Side-chain replacements in a nanobody designed against a Salmonella EexN family lipoprotein

The target was an EexN family lipoprotein from Salmonella enterica, possibly a single domain of it: MQYVKILLISLAGFFITACEEKVNDIDWYRNNYGQAKAVVDKCRNGKMSGQNCFNARQGIREYEAGKFLEQLDGK

The starting binder was a nanobody (VHH): QLQLVESGGGLVQAGGSLRLSCTASGSFESAGWFRQGPGKEREFVAYISSSGSLTYYADSVKGRFTISRDNAKNTLYLQMNSLKSEDTAVYYCAAVLTIYDGIPGVWGKGTRVTVSS

A model of the two together, with the target as the first chain:
């Protein structure tokens, strides 16, 4: 009975730590272009996968669209 | 210096189709199409990202126009279907060489599209 309680506490701790990976949203990556590029490089090299790879790629694309309009207006 | 040359403009009847091309002298990043109708200010038509994976369209052309690119040929396209008289304009391609500050984007000279009833 006591080792069952210890095991459940260990599993609960494991679940808590397993949810530690932070997923940055698209808006964050759009505003953090250097970090977005670093994430995309890791994803392309197979060192990272998942939602951050999608969000970083999208953030880069949205940043580039904004820069496109800026650069056409003379800056 | 990047140079852009549009082609494919002409006279077409309403309801018809036309495909514009924009050939660049070298590779480019983001690009788009703009147009200026008679007596109007230049307006955005379509945007495409450097990889081609993201596009945006003006509401007035959504569902009728398709932007695409062939990076191997340094060429940007605009497929225009279901043309209306209000699509009459000079069409310009525009592209940026890099996303870094201080380098302005480049415009083509334009190609005229006239849609007759």
């Amino acid at each position: 009975m006591q080792y069952v309680k210890i095991l459940l506490i260990s599993l609960a701790g494991f679940f808590i730590t397993a949810c530690e990976e932070k997923v940055n949203d698209i808006d964050w990556y759009r505003n953090n272009y250097g970090q977005a590029k670093a994430v995309v490089d890791k994803c392309r090299n197979g060192k990272m996968s998942g939602q951050n790879c999608f969000n970083a790629r999208q953030g880069i694309r949205e940043y580039e669209a904004g820069k496109f309009l800026e650069q056409l207006d003379g800056k | 210096q990047l140079q852009l040359v549009e082609s494919g403009g002409g006279l077409v009847q309403a309801g018809g189709s036309l495909r514009l091309s924009c050939t660049a002298s070298g590779s480019f990043e983001s690009a788009g199409w703009f147009r200026q109708g008679p007596g109007k200010e230049r307006e955005f038509v379509a945007y495409i990202s450097s990889s081609g994976s993201l596009t945006y369209y003006a509401d007035s052309v959504k569902g009728r126009f398709t932007i695409s690119r062939d990076n191997a040929k340094n060429t940007l396209y605009l497929q225009m279907n279901s043309l209306k008289s209000e699509d009459t304009a000079v069409y310009y391609c525009a592209a940026v060489l890099t996303i870094y500050d201080g380098i302005p984007g480049v415009w083509g000279k334009g190609t005229r599209v006239t849609v007759s009833s």

The site lay mainly on a helical stretch near the target's C-terminus, from Gln58 to Leu72, together with the target's Tyr33 and loop residue Gly74. It mixed charged, polar and hydrophobic side chains. All structures and effects on binding described here were predicted by computer, and none was measured.

Each trial altered the baseline, meaning the best design so far, and its replacements were carried forward only if it came out ahead. Numbering runs sequentially along each chain and follows no antibody scheme. Residues belong to the nanobody unless marked as the target's.

The first trial combined p.Ala94Phe and p.Gly105Leu. The starting design had no reliable placement on the target, so neither old residue had known partners. The variant came out behind in the prediction, and its placement was just as uncertain. Both replacements added considerable hydrophobic bulk, but their effects could not be separated.

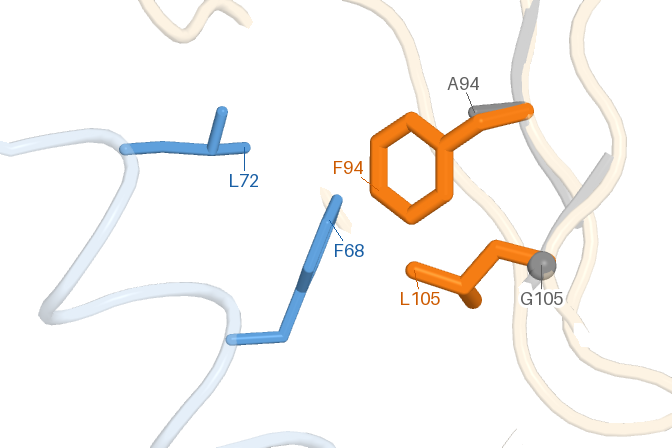
The replacements p.Ala94Phe and p.Gly105Leu are shown with target Phe68 and Leu72, the old binder overlaid on the new pose, with old side chains gray, new ones orange and target residues blue. Throughout, dashed lines are the polar contacts of just the one model drawn; some don't hold up in repeat predictions, and the text doesn't count them.

Trial 2 made p.Ala94Ile alone, again with no contacts assignable to the alanine. Predicted binding was weaker, and no dependable binding mode emerged. Since isoleucine and phenylalanine are both larger than alanine, position 94 may have had little spare room.

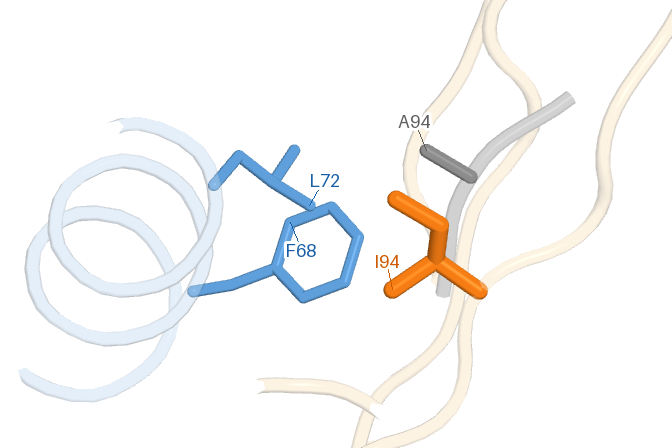
The replacement p.Ala94Ile is shown with target Phe68 and Leu72.

In trial 3, p.Ser30Tyr put a large aromatic side chain in place of a small polar one whose partners were unknown. The variant was less likely to bind, by the model. Its position on the target remained unresolved, leaving no contacts to explain the result.

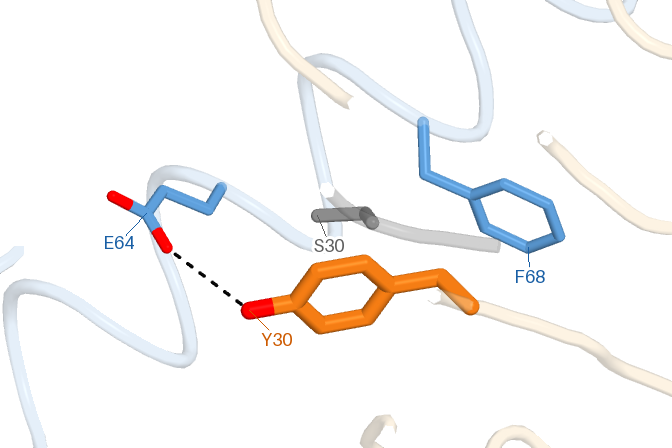
The replacement p.Ser30Tyr appears with target Glu64 and Phe68.

Trial 4 paired p.Ser30Pro with p.Val96Leu, at positions that likewise lacked defined contacts. This design was expected to be a weaker binder, and it too found no settled placement. Proline restricts the backbone and leucine reaches farther than valine, so either might have been responsible.

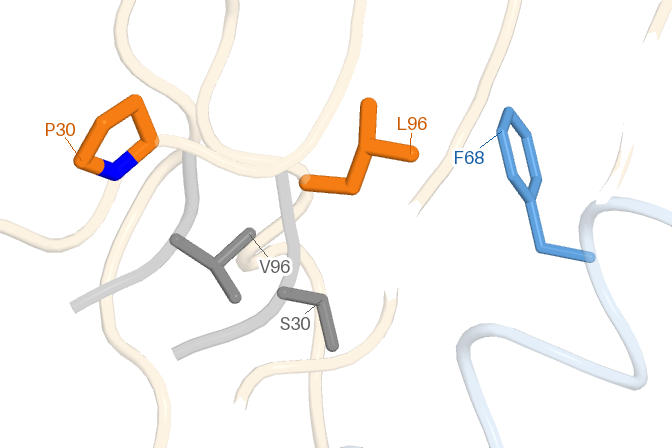
The replacements p.Ser30Pro and p.Val96Leu appear with target Phe68, the old binder overlaid on the new pose.

Trial 5 introduced p.Leu54Val, shortening a hydrophobic side chain that had no established partner. It came out ahead in the prediction and became the baseline. The nanobody now had a credible pose, with Val54 resting against target Arg61. Arginine has a nonpolar stem beneath its charged tip, and the compact valine may have fitted against it more easily than leucine did.

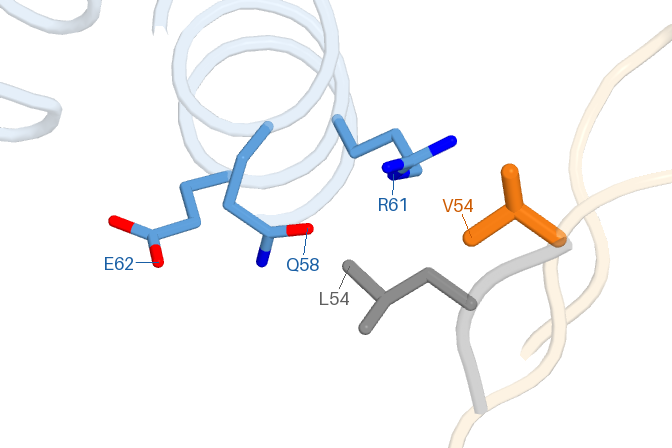
The replacement p.Leu54Val is shown with target Gln58, Arg61 and Glu62.

Building on Val54, trial 6 added p.Ala31Thr and p.Gly32Phe. Both old residues had just grazed target Phe68. Predicted binding was much weaker, and the pose became unreliable. Such light contact may have meant that the small residues were leaving space for the target's ring, which larger ones would crowd, although neither replacement was tested alone.

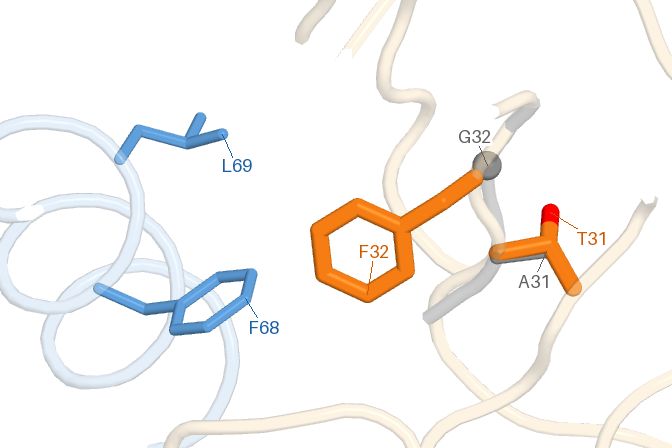
The replacements p.Ala31Thr and p.Gly32Phe appear with target Phe68 and Leu69, the old binder overlaid on the new pose.

Trial 7 made p.Val96Asn, where the valine had lain against target Phe68 and Gln71. By the model, the variant was far less likely to bind, and it could no longer be placed with confidence. Asparagine is close to valine in size, so polarity was the likelier problem. An amide buried against a phenyl ring gives up hydrogen bonds to water and gets little in return.

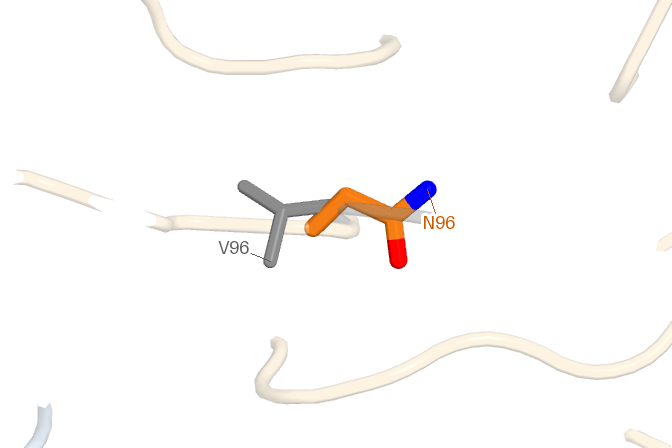
The replacement p.Val96Asn is shown with the old binder overlaid on the new pose and no target residue near enough to draw.

Trial 8 combined p.Val96Gln with p.Thr98Ser. Besides the valine's contacts with target Phe68 and Gln71, the baseline had a backbone hydrogen bond between Thr98 and that same glutamine. The pair came out behind in the prediction, without a trustworthy pose. This agreed with a preference for a nonpolar residue at 96, though the serine's share was unknown.

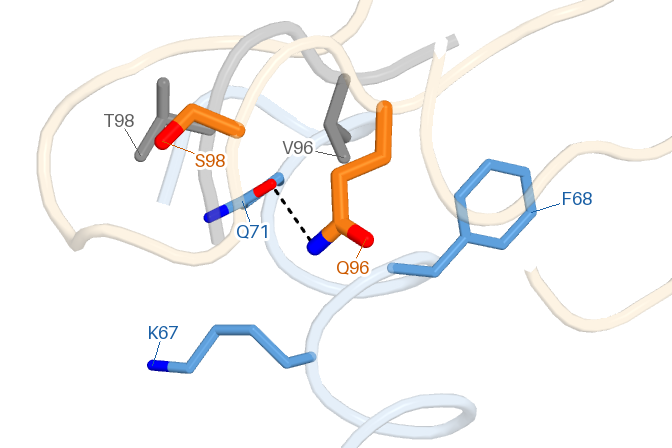
The replacements p.Val96Gln and p.Thr98Ser are shown with target Lys67, Phe68 and Gln71.

In trial 9, p.Ile103Thr changed a residue that had formed a backbone hydrogen bond to target Gln71. Predicted binding was about the same, so the baseline stood. Thr103 kept the bond, while Ile99 shifted from target Glu64 toward target Phe68 and Tyr100 gained contact with target Lys67. A backbone bond can survive a change of side chain, and threonine's similar branching probably helped.

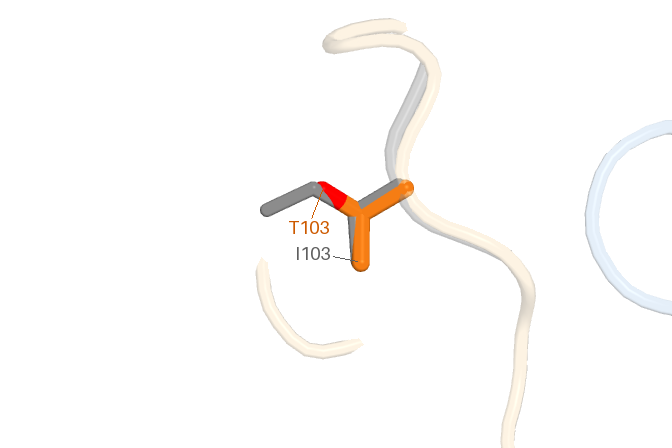
The replacement p.Ile103Thr is shown with no target residue close enough to include.

Trial 10 joined p.Tyr47Leu to p.Ile103Tyr. Tyr47 had sat against target Ala65 and Phe68, and Ile103 had supplied its backbone bond to target Gln71. The result was expected to be a much weaker binder and had no dependable placement. Losing the broad aromatic surface at 47 was a plausible cause, but tolerance of threonine at 103 did not establish that tyrosine would fit there.

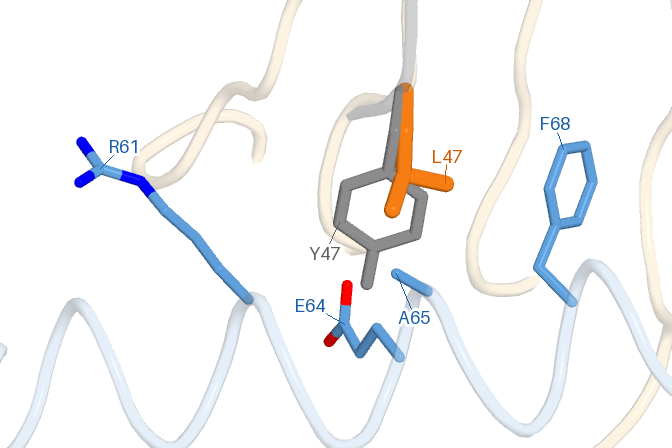
The replacement p.Tyr47Leu appears with target Arg61, Glu64, Ala65 and Phe68, the old binder overlaid on the new pose.

Trial 11 combined p.Ser49Asn and p.Leu97Val, where neither old residue had touched the target consistently. Predicted binding was much stronger, and both replacements joined Val54 in the baseline. Asn49 only brushed target Glu64, and Val97 still had no steady partner. Elsewhere, Tyr47 gained packing and a hydrogen bond with target Glu64, Val54 reached target Ile60, and Ile99 lost its contacts with target Glu64 and Lys67. The benefit therefore seemed largely indirect, perhaps a reseating of the helix that let the tyrosine pair with the glutamate. Neither replacement could be credited alone.

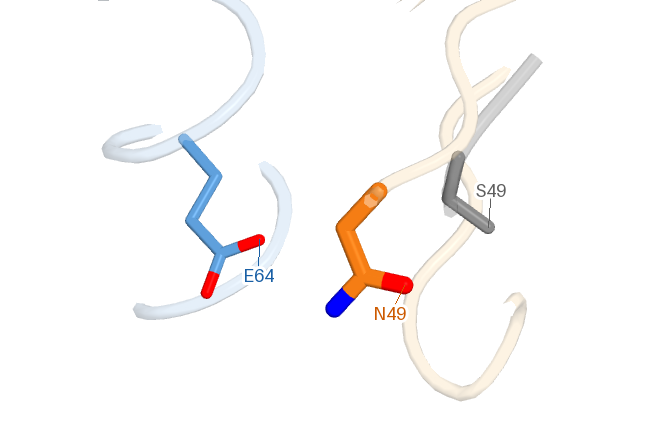
The replacement p.Ser49Asn is shown with target Glu64.

On this baseline, trial 12 made p.Ser30Phe and p.Pro104Leu. Ser30 had rested against target Phe68, and Pro104 against target Gly74. The variant came out far behind in the prediction and lost its defined pose. Together with the earlier tyrosine, this suggested that an aromatic ring at 30 was too large, although the leucine might also have contributed.

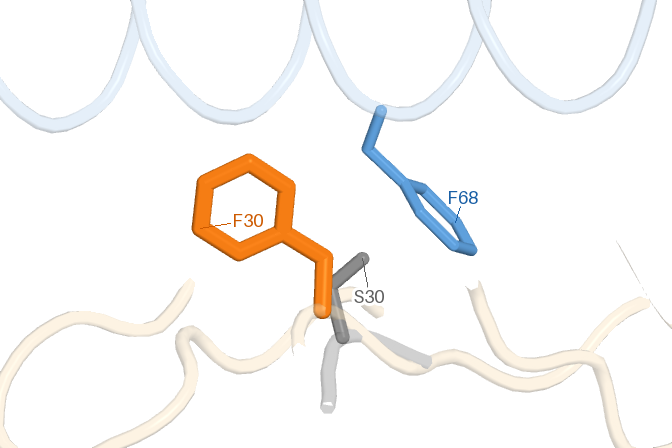
The replacement p.Ser30Phe is shown with target Phe68.

Trial 13 introduced p.Gly102His at a glycine that had lightly touched target Gln71 and Gly74. The model made this design less likely to bind. Histidine kept those glancing contacts and added another with target Lys75, so the contacts did not explain the decline. The loop may have relied on glycine's backbone freedom.

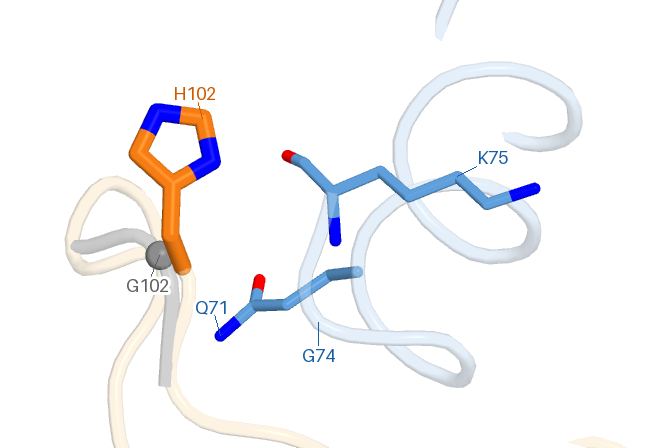
The replacement p.Gly102His appears with target Gln71, Gly74 and Lys75.

In trial 14, p.Gly105Glu replaced a glycine whose backbone had been hydrogen-bonded to the backbone of target Gln71. Predicted binding was far weaker, with no reliable pose remaining. Such a bond brings the main chains close together, and a long side chain may have obstructed that approach. The leucine in the first trial was consistent with this reading.

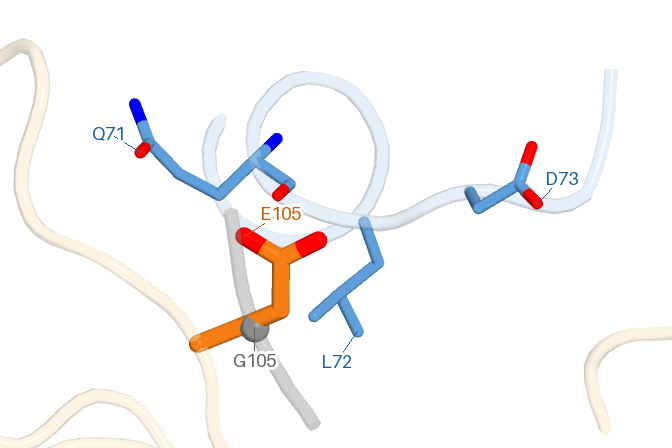
The replacement p.Gly105Glu is shown with target Gln71, Leu72 and Asp73.

Trial 15 applied p.Ser30Pro and p.Val96Leu again, now to the current baseline, in which both old residues contacted target Phe68 and Val96 also met target Gln71. The design was expected to be a much weaker binder. The new residues kept the same partners, and Ile99 gained contact with target Tyr33. However, Tyr47 lost its hydrogen bond and packing with target Glu64, and Val54 parted from target Ile60. These were the very contacts gained in trial 11, which strengthened the inference that they mattered and that replacements elsewhere could disturb them.

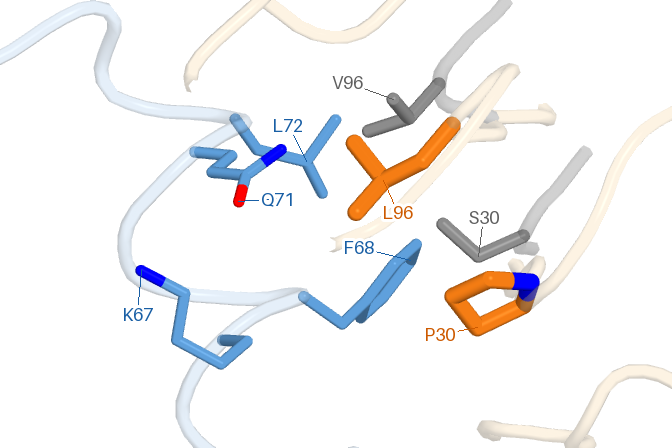
The replacements p.Ser30Pro and p.Val96Leu appear with target Lys67, Phe68, Gln71 and Leu72.

Trial 16 made p.Gly32Ile alone, at the glycine that skimmed target Phe68. It came out far behind in the prediction, and its placement became uncertain. With position 31 unchanged this time, the loss could be assigned to position 32, where there was probably no room for a bulky side chain.

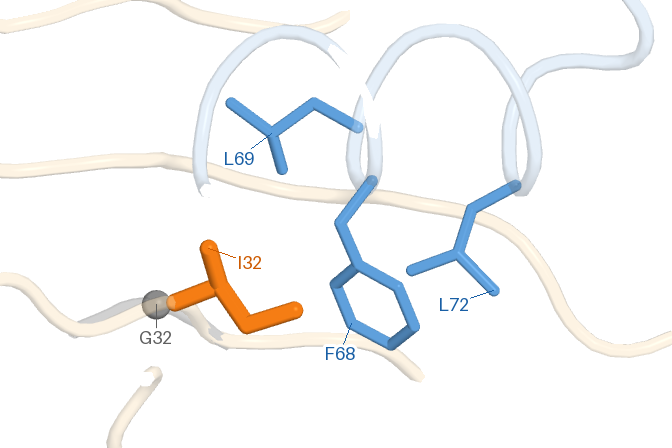
The replacement p.Gly32Ile appears with target Phe68, Leu69 and Leu72, the old binder overlaid on the new pose.

Trial 17 paired p.Ser51Asp with p.Pro104Tyr. Ser51 had no lasting contact with the target, while Pro104 lay against target Gly74. Predicted binding was essentially unchanged, and the pair was not kept. Neither new residue engaged the target steadily. Ile103 gained packing with target Gln71, while Thr98 and Tyr100 lost their backbone hydrogen bonds to it and Tyr100 left target Lys67. The loop appeared to have exchanged one arrangement for another of similar worth.

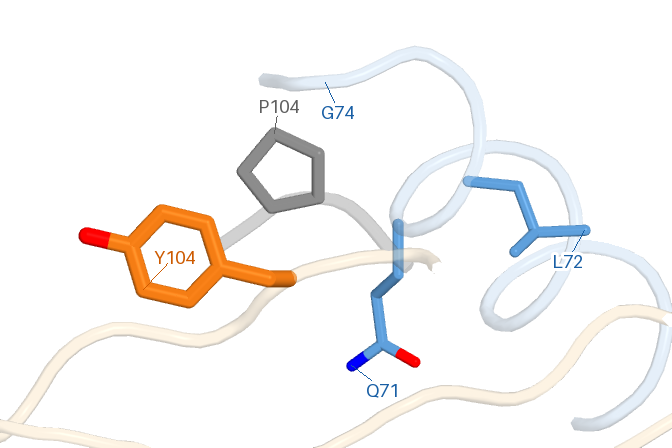
The replacement p.Pro104Tyr is shown with target Gln71, Leu72 and Gly74.

In trial 18, p.Pro104His alone replaced the proline beside target Gly74. The variant came out roughly level in the prediction, leaving the baseline in place. His104 had no consistent partner, and the surrounding contacts changed just as in trial 17. This suggested that losing the proline had caused that rearrangement and that Asp51 had mattered little.

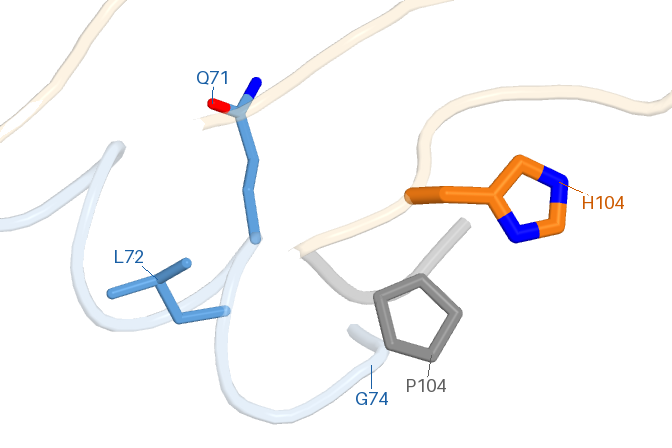
The replacement p.Pro104His appears with target Gln71, Leu72 and Gly74.

The best design overall came from trial 11 and carried p.Ser49Asn, p.Leu54Val and p.Leu97Val. It had a confidently modelled interface and was expected to be a much stronger binder than the starting nanobody.

Its sequence was: QLQLVESGGGLVQAGGSLRLSCTASGSFESAGWFRQGPGKEREFVAYINSSGSVTYYADSVKGRFTISRDNAKNTLYLQMNSLKSEDTAVYYCAAVVTIYDGIPGVWGKGTRVTVSS

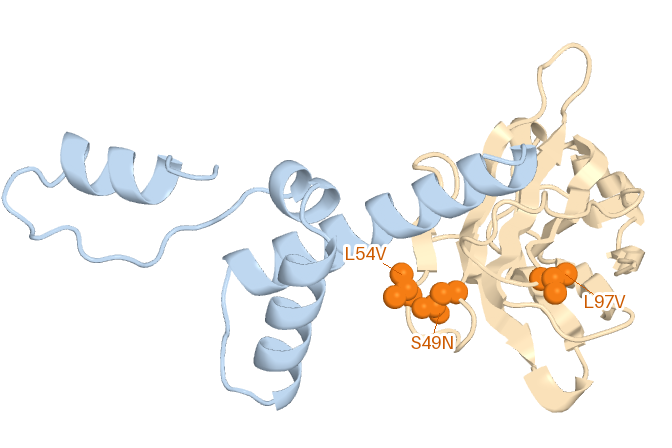
The whole final complex is shown with the target pale blue, the binder pale orange and the side chains changed by p.Ser49Asn, p.Leu54Val and p.Leu97Val as orange spheres.

Taken together, the predictions favored a close, largely nonpolar fit around target Phe68, Leu69 and Leu72. Phe34 lay across this patch, Ser30, Tyr47 and Val96 flanked target Phe68, and Ala94 and Trp107 met target Leu72. The preferred side chains were small at 30, 32 and 94, and compact and hydrophobic at 96. Toward target Ile60 through Ala65, the predictions favored valine over leucine at 54, and a tyrosine at 47 able to hydrogen-bond to target Glu64, an arrangement that appeared with Asn49 and Val97 together. Tyr56 also covered this end of the helix, but like Phe34 and Trp107 it was never varied.

Around target Gln71, the favored design used hydrogen bonds from Thr98, Tyr100, Asp101, Ile103 and Gly105, mostly involving backbone. Glycine was preferred at 102 and 105, whereas threonine at 103 and histidine or tyrosine at 104 were tolerated without predicted gain. The predictions argued against adding bulk at the small positions, putting a polar amide at 96, or making replacements that drew Tyr47 and Val54 away from target Glu64 and Ile60.